# Designing a minibinder against a thioesterase superfamily protein

The target is a thioesterase superfamily protein from Pseudomonadota.

Target sequence: MNLIFRLLCVILGAWRGKALGLEEVSRVCFRVWPLDLDLNLHLTNSRYLALMDLGRTDLILRSGVWRAMRAQRLGVVLGGSALRFRRPLAPFARFTLETRLLGWDERWMYVEQVFIGPEGIACKAAMRAGFVKAGKLVPPGPVLAGLRPDAAAYGPPAPSWALDWAALEAQFAG

Starting binder: MSLFEAPVKILVSKIGNKKAKRLSKRLDPEQALAVVVLYDFYKKNDGSDDDDEFVDLAEFIFVN

Backbone model:
Amino acid sequence: MNLIFRLLCVILGAWRGKALGLEEVSRVCFRVWPLDLDLNLHLTNSRYLALMDLGRTDLILRSGVWRAMRAQRLGVVLGGSALRFRRPLAPFARFTLETRLLGWDERWMYVEQVFIGPEGIACKAAMRAGFVKAGKLVPPGPVLAGLRPDAAAYGPPAPSWALDWAALEAQFAG
Amino acid sequence: MSLFEAPVKILVSKIGNKKAKRLSKRLDPEQALAVVVLYDFYKKNDGSDDDDEFVDLAEFIFVN
């Protein structure tokens, strides 16, 4: 099953599904198909990244973030990703991709994405995403504030590992 | 008109607004077919009557 068909299913599912609170977990179910495989007959690494795009699309559509972005004419960029592979996903394995917004700082949103297969976690990823307008980052807090029922002035803080990630990136900044 | 060229023309015919015409020039035929399918579901499921909103969403999804 090609990625465009999966994308269609995700969008249609998001339109028919329950709205998500901004901090709730998006869950999208997939199966490993032959076109997803590498030479070792496992879900290839590039396919994980493509499927994660679909998971973030589900979250964006069901949380109201898309309409907030459109209202303010915002784009989104990925500022970085970190993946840890634990277990391969075999041909025809069913798996669930969980996507959740962990928190944000003054520049970035931090998203966790987890692939859960028949034998547990197959892959866990951290994604750093930013809102952009006219080529510049826009602070996430004000954009997201209207989507939280509790009207918190600040969202949850960036996860503690975000600082470690930034420190690591500084070591190979060029 | 080949099957690979028809989806782009169908997209422009179905939506017909200026945004859709601009978007169609940035899509390949497979993407254009996906957009046509999404538009039909969007209209059938009481989505917004704002076709500009739909085209903005399609651009976000397919063009980045």
């Amino acid at each position: 099953m090609n990625l465009i068909f999966r994308l269609l299913c995700v969008i249609l599912g998001a339109w028919r599904g329950k709205a998500l609170g901004l901090e709730e977990v998006s869950r999208v179910c997939f199966r490993v198909w032959p076109l997803d495989l590498d030479l070792n007959l496992h879900l290839t690494n590039s396919r994980y990244l493509a499927l994660m795009d679909l998971g973030r699309t589900d979250l964006i559509l069901r949380s109201g973030v898309w309409r907030a972005m459109r209202a303010q004419r915002l784009g989104v960029v990925l500022g970085g990703s970190a993946l840890r592979f634990r277990r391969p996903l075999a041909p025809f394995a069913r798996f669930t991709l969980e996507t959740r917004l962990l928190g944000w700082d003054e520049r970035w949103m931090y998203v966790e994405q987890v692939f859960i297969g028949p034998e547990g976690i197959a892959c866990k990823a951290a994604m750093r995403a930013g809102f952009v307008k006219a080529g510049k980052l826009v602070p996430p807090g004000p954009v997201l504030a209207g989507l939280r029922p509790d009207a918190a002035a600040y969202g949850p803080p960036a996860p503690s590992w975000a600082l470690d990630w930034a420190a690591l990136e500084a070591q190979f900044a060029g | 008109m080949s099957l690979f060229e028809a989806p782009v023309k169908i997209l422009v015919s179905k939506i017909g607004n200026k945004k859709a015409k601009r978007l169609s020039k940035r899509l390949d035929p497979e993407q254009a077919l996906a957009v046509v399918v999404l538009y039909d579901f969007y209209k059938k499921n009481d989505g917004s009557d704002d076709d500009d909103e739909f085209v903005d969403l399609a651009e976000f999804i397919f063009v980045n």

Every structure and outcome here is a computed prediction, and none has been checked by experiment.

## The hydrophobic face and its polar edges

Problem: How does V37I/D46L/I61W change binding? The binder's Val37 and Asp46, in helix 3, make no lasting target contact, while Ile61, in helix 4, rests against target Leu7 and Ile11.

Solution: It boosts predicted binding, and this design becomes the template for further substitutions. Ile37 reaches target Leu8, and Leu46 meets target Trp15. Trp61 keeps the old contacts, adds target Thr57, Ile60, Leu61 and Trp66, and hydrogen-bonds to Thr57. Burying more nonpolar surface probably helps, though no single substitution can take the credit.

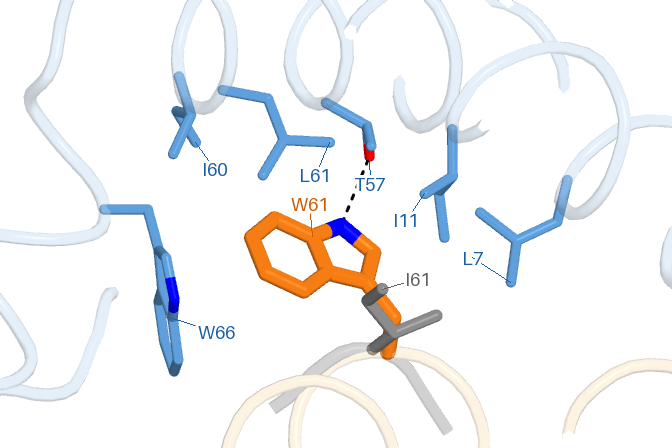
I61W beside target Leu7, Ile11, Thr57 and Trp66, with the old side chain gray, the new one orange and target residues blue. Only one of the repeated predictions is pictured each time, with dashes for its possible hydrogen bonds; the discussion ignores those that don't recur across predictions.

Problem: Would you keep or drop D52T/F60V/F62M? In binder helix 4, Asp52 grazes target Arg70, Phe60 lies against target Trp66 and Met69, and Phe62 covers target Leu7 and Ile11.

Solution: Drop it; predicted binding suffers badly. No reliable complex emerges, so the new contacts are unknown. Removing two aromatic rings may leave the target's hydrophobic surface poorly covered.

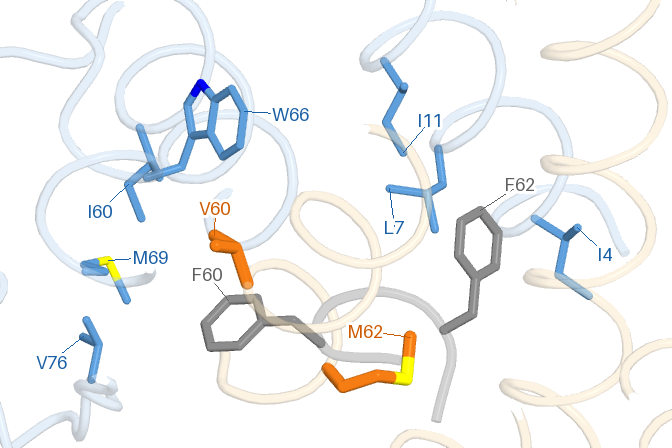
F60V and F62M with target residues including Leu7, Ile11, Trp66 and Met69.

Problem: What would you expect E30L/E53Q/F54Y to do to binding? Glu30, in binder helix 3, hydrogen-bonds to target Asn2 and touches Ile4 and Phe5. In helix 4, Glu53 forms a salt bridge with target Arg67 and touches Arg70, while Phe54 meets target Trp15.

Solution: Weaken it greatly, according to the model, which cannot place this binder with confidence. Losing two acidic side chains with polar partners is a plausible cause, but the three effects cannot be separated here.

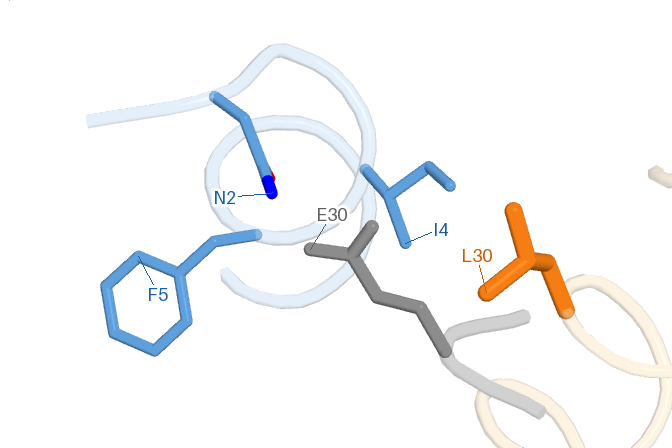
E30L near target Asn2, Ile4 and Phe5.

Problem: Does E30Y/W61I/F62V cost any binding? The binder's Glu30 contacts the target's N-terminal residues, Phe62 touches target Leu7 and Ile11, and Trp61 spans from that pair to target Thr57 and Trp66.

Solution: Yes, much predicted binding is lost, and no dependable bound arrangement is found. Smaller side chains at 61 and 62 probably give up packing. The starting binder is modelled in place with Ile61, however, so that reversion may not be the whole explanation.

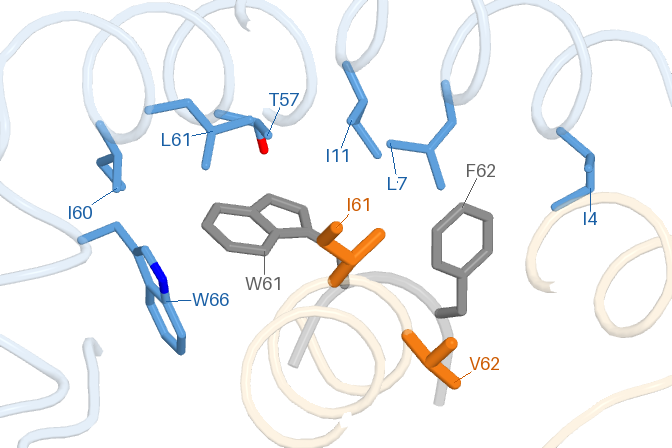
W61I and F62V among target residues including Leu7, Ile11, Thr57 and Trp66.

Problem: Is binding tighter, looser or the same with L38I/Y42F/F60V? In binder helix 3, Leu38 nestles among target Leu8, Ile11, Leu12 and Trp15, and Tyr42 also touches Trp15. The binder's Phe60 meets target Trp66 and Met69.

Solution: Far looser in the prediction, with no trustworthy contacts to inspect. Isoleucine and valine branch close to the backbone, which may suit these helical positions poorly. Both designs containing F60V fare badly, though neither isolates it.

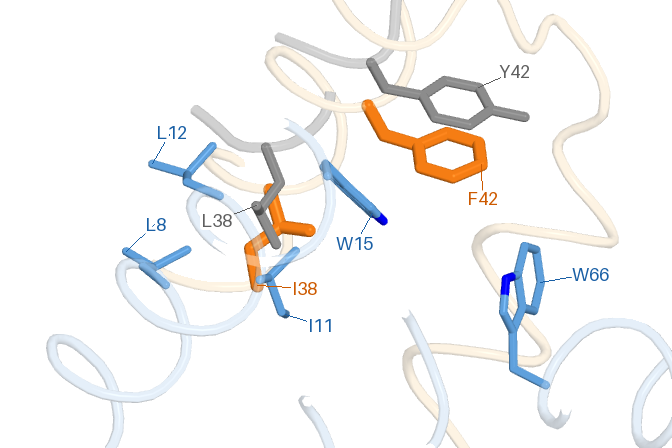
L38I and Y42F with target Leu8, Ile11, Leu12, Trp15 and Trp66.

Problem: How does E30K/D50L/F62W change binding? The binder's Glu30 hydrogen-bonds to target Asn2, its loop residue Asp50 pairs with target Arg70, and its Phe62 lies on target Leu7 and Ile11.

Solution: It sharply erodes predicted binding and leaves the binder's placement uncertain. The reversed charge, the removed salt bridge or the bulkier ring could each contribute.

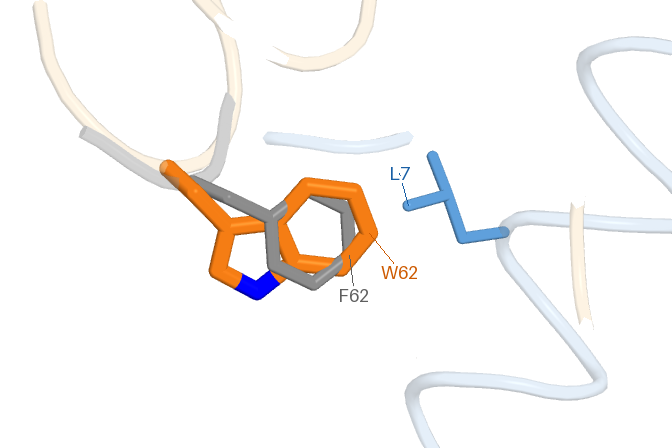
F62W near target Leu7, with the old binder superimposed on the new pose.

Problem: Would you keep or drop D52E/F60W/W61L? The binder's Asp52 brushes target Arg70, Phe60 meets target Trp66 and Met69, and Trp61 has its broad packing and its hydrogen bond to target Thr57.

Solution: Drop it; modelled binding suffers. Glu52 still only skims Arg70. Trp60 adds target Thr57 and Ile60, but Leu61 retains only target Ile11. This suggests that a tryptophan at 60 cannot stand in for one at 61.

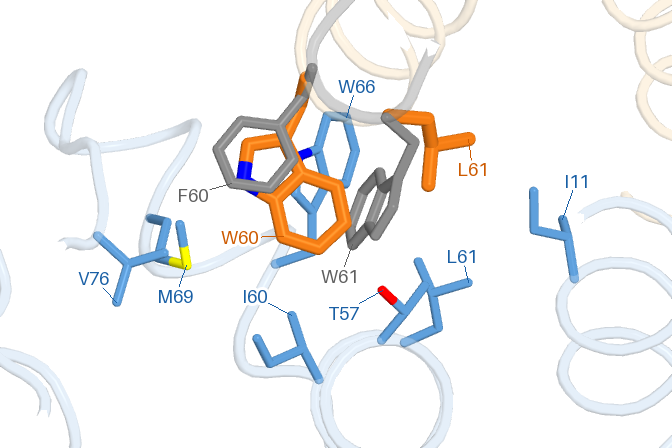
W61L and F60W with target residues including Ile11, Thr57, Ile60, Trp66 and Met69.

## Around target Trp15 and Arg16

Problem: What, if anything, should V8L/I15K/Y42R do to binding? Val8 and Ile15, in binder helix 1, have no stable target partner, and Tyr42 leans on target Trp15.

Solution: Probably nothing; predicted binding is about the same, and the template stays. Leu8 and Lys15 of the binder remain out of contact, while Arg42 still lies against target Trp15. Arginine's long chain and flat tip can plausibly cover the ring much as tyrosine does.

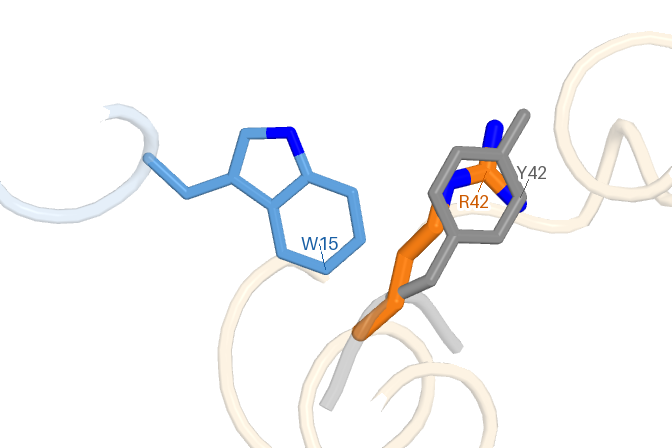
Y42R beside target Trp15.

Problem: Does F41Y cost any binding? Phe41, in binder helix 3, sits against target Leu12, Trp15 and Arg16.

Solution: No, it gains predicted binding, and this design becomes the template. Tyr41 touches the same residues, so the contacts do not explain the gain. Its hydroxyl may suit the polar surroundings of Arg16 while its ring preserves the packing.

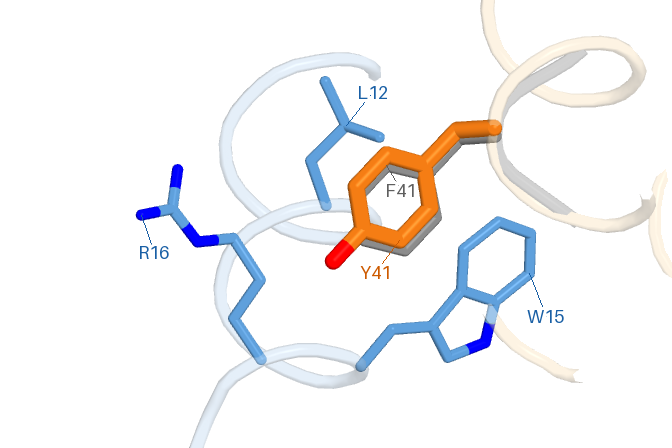
F41Y with target Leu12, Trp15 and Arg16.

## The periphery and the loop

Problem: Is binding tighter, looser or the same with S13E? Ser13, in binder helix 1, makes no persistent target contact.

Solution: About the same, as computed, so the template is unchanged. Glu13 finds no partner either, which probably explains why the added charge matters little.

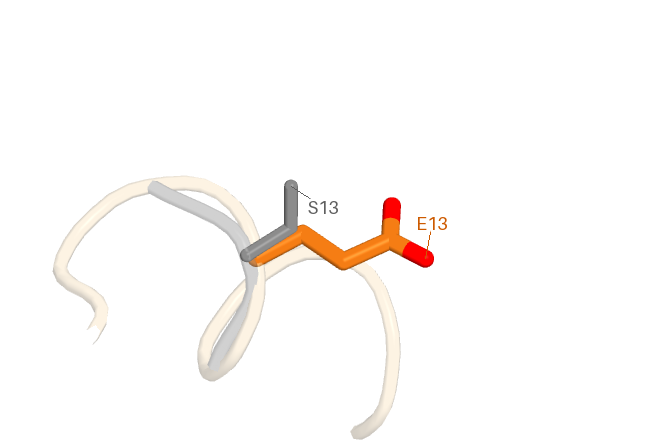
S13E, with no target residue near enough to show.

Problem: How does R26K change binding? Arg26, in binder helix 2, has no regular contact with the target.

Solution: It leaves predicted binding essentially as is and is not carried forward. Lys26 keeps the positive charge and stays off the interface, so the target presumably meets the same surface.

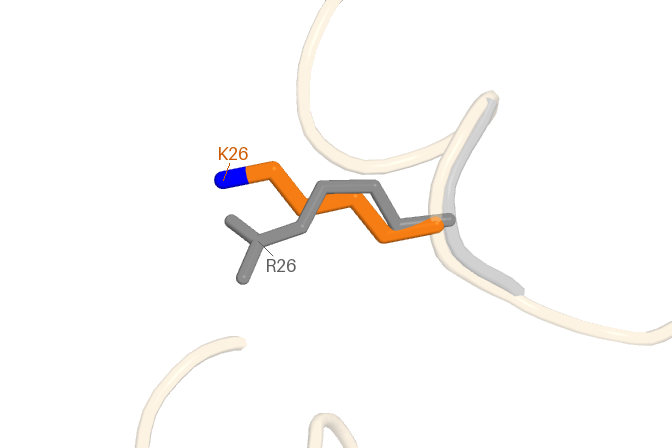
R26K, with no target residue within drawing range.

Problem: Would you keep or drop S48K? Ser48 lies in the loop between binder helices 3 and 4, without a lasting target contact.

Solution: Either way; predicted binding hardly shifts, and the template keeps serine. Lys48 brings a positive charge near target Arg67, and the salt bridge from binder Asp50 to target Arg70 disappears. That bridge therefore seems dispensable.

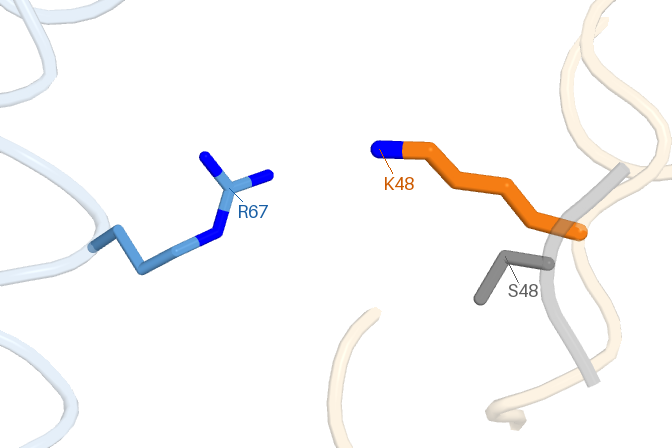
S48K near target Arg67.

## Along binder helices 3 and 4

Problem: What would you expect A34S to do to binding? Ala34, in binder helix 3, tucks against target Leu8.

Solution: Weaken it severely, the prediction says, with no convincing complex. Serine adds only a hydroxyl, but burying a polar group against leucine may be costly. Serine also favors helices less than alanine does.

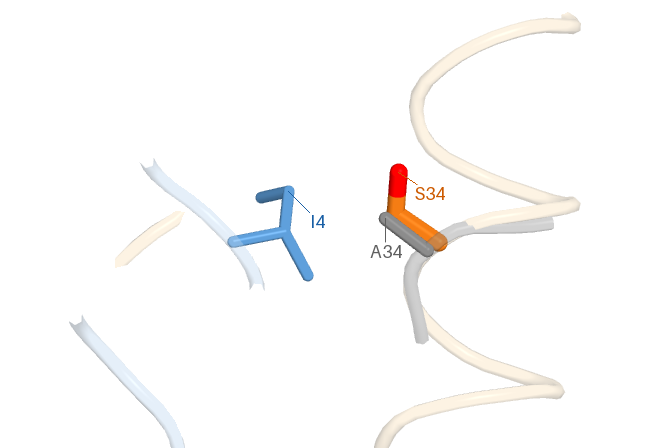
A34S with target Ile4, the old binder overlaid on the new pose.

Problem: Does Q31K/Y41F/N45L cost any binding? In binder helix 3, Gln31 touches target Ile4, Tyr41 covers target Leu12, Trp15 and Arg16, and Asn45 has no consistent partner.

Solution: Yes, predicted binding is lost. Lys31 keeps target Ile4 and Leu45 reaches target Arg16, but Phe41 holds only target Leu12. The binder's Ala34 and Phe54 also lose target Leu8 and Trp15, respectively. This fits the earlier preference for Tyr41, though the other substitutions may contribute.

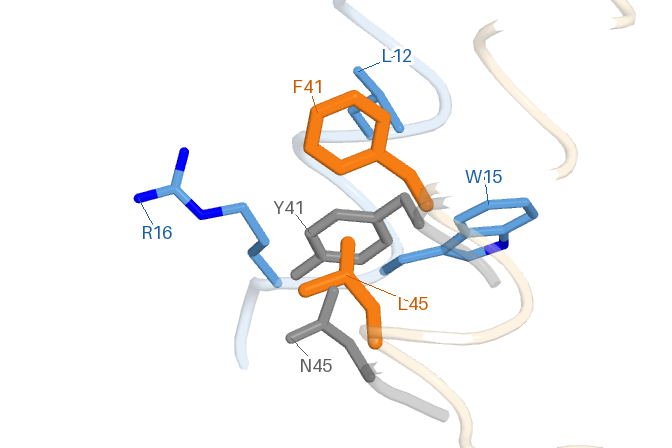
Y41F and N45L with target Leu12, Trp15 and Arg16.

Problem: What is the verdict on E53Q: tighter, looser or the same? The binder's Glu53 pairs with target Arg67 and rests against Arg70.

Solution: Much looser in the model, which gives no reliable placement. Glutamine has nearly the same shape without the charge, so the salt bridge is probably important. This substitution could also be enough to explain the result for E30L/E53Q/F54Y.

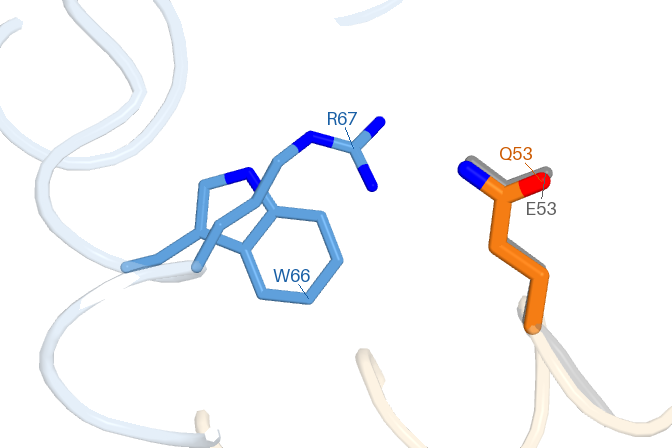
E53Q near target Trp66 and Arg67, with the old binder superimposed on the new pose.

Problem: How does Y41R change binding? The binder's Tyr41 lies across target Leu12, Trp15 and Arg16.

Solution: It erodes predicted binding. Arg41 keeps Leu12, loses Trp15 and puts its charge close to target Arg16. Repulsion and the missing aromatic ring are the likely reasons.

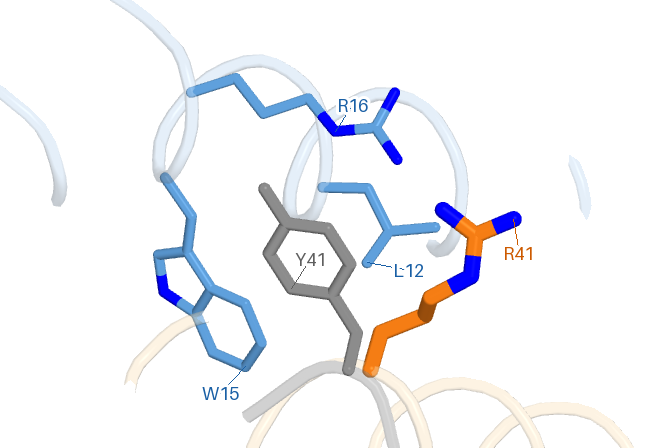
Y41R with target Leu12, Trp15 and Arg16.

Problem: Would you keep or drop L57M? Leu57, in binder helix 4, touches target Trp15 and Trp66.

Solution: Either way; computed binding stays about level, and the template keeps leucine. Met57 meets both tryptophans, suggesting that another nonpolar side chain of similar size can do the job.

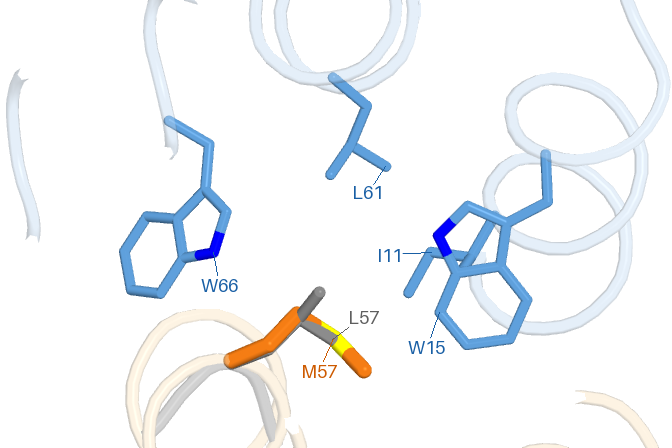
L57M among target Ile11, Trp15, Leu61 and Trp66.

## The interface as a whole

The best design carries V37I/F41Y/D46L/I61W. It is predicted to bind far better than the starting binder, and its interface is modelled with confidence.

Final sequence: MSLFEAPVKILVSKIGNKKAKRLSKRLDPEQALAVVILYDYYKKNLGSDDDDEFVDLAEFWFVN

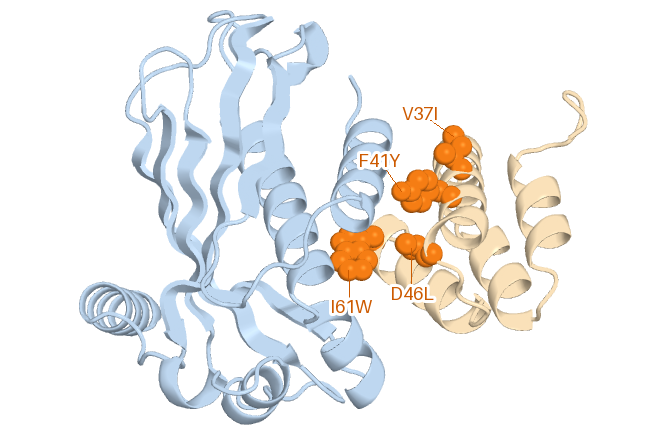
The final complex, with the target pale blue, the binder pale orange and side chains that differ from the start as orange spheres.

The predictions favor a broad hydrophobic face on binder helices 3 and 4. Helix 3 covers target Leu8, Ile11, Leu12 and Trp15 with a small Ala34 and aliphatic Ile37, Leu38 and Leu46. Tyrosine is preferred at 41, beside target Arg16. Helix 4 supplies aromatic Phe60, Trp61 and Phe62, with Trp61 reaching from target Leu7 to Thr57 and Trp66. The evidence for positions 37, 38, 46 and 60 to 62 comes only from combined substitutions.

At the edge of this face, the predictions favor a negative charge at binder position 53, opposite target Arg67. They tolerate methionine at 57, arginine at 42 and the peripheral substitutions tried. They argue against serine at 34, arginine at 41, neutralizing Glu53 and, less directly, shrinking the aromatic side chains at 60 to 62.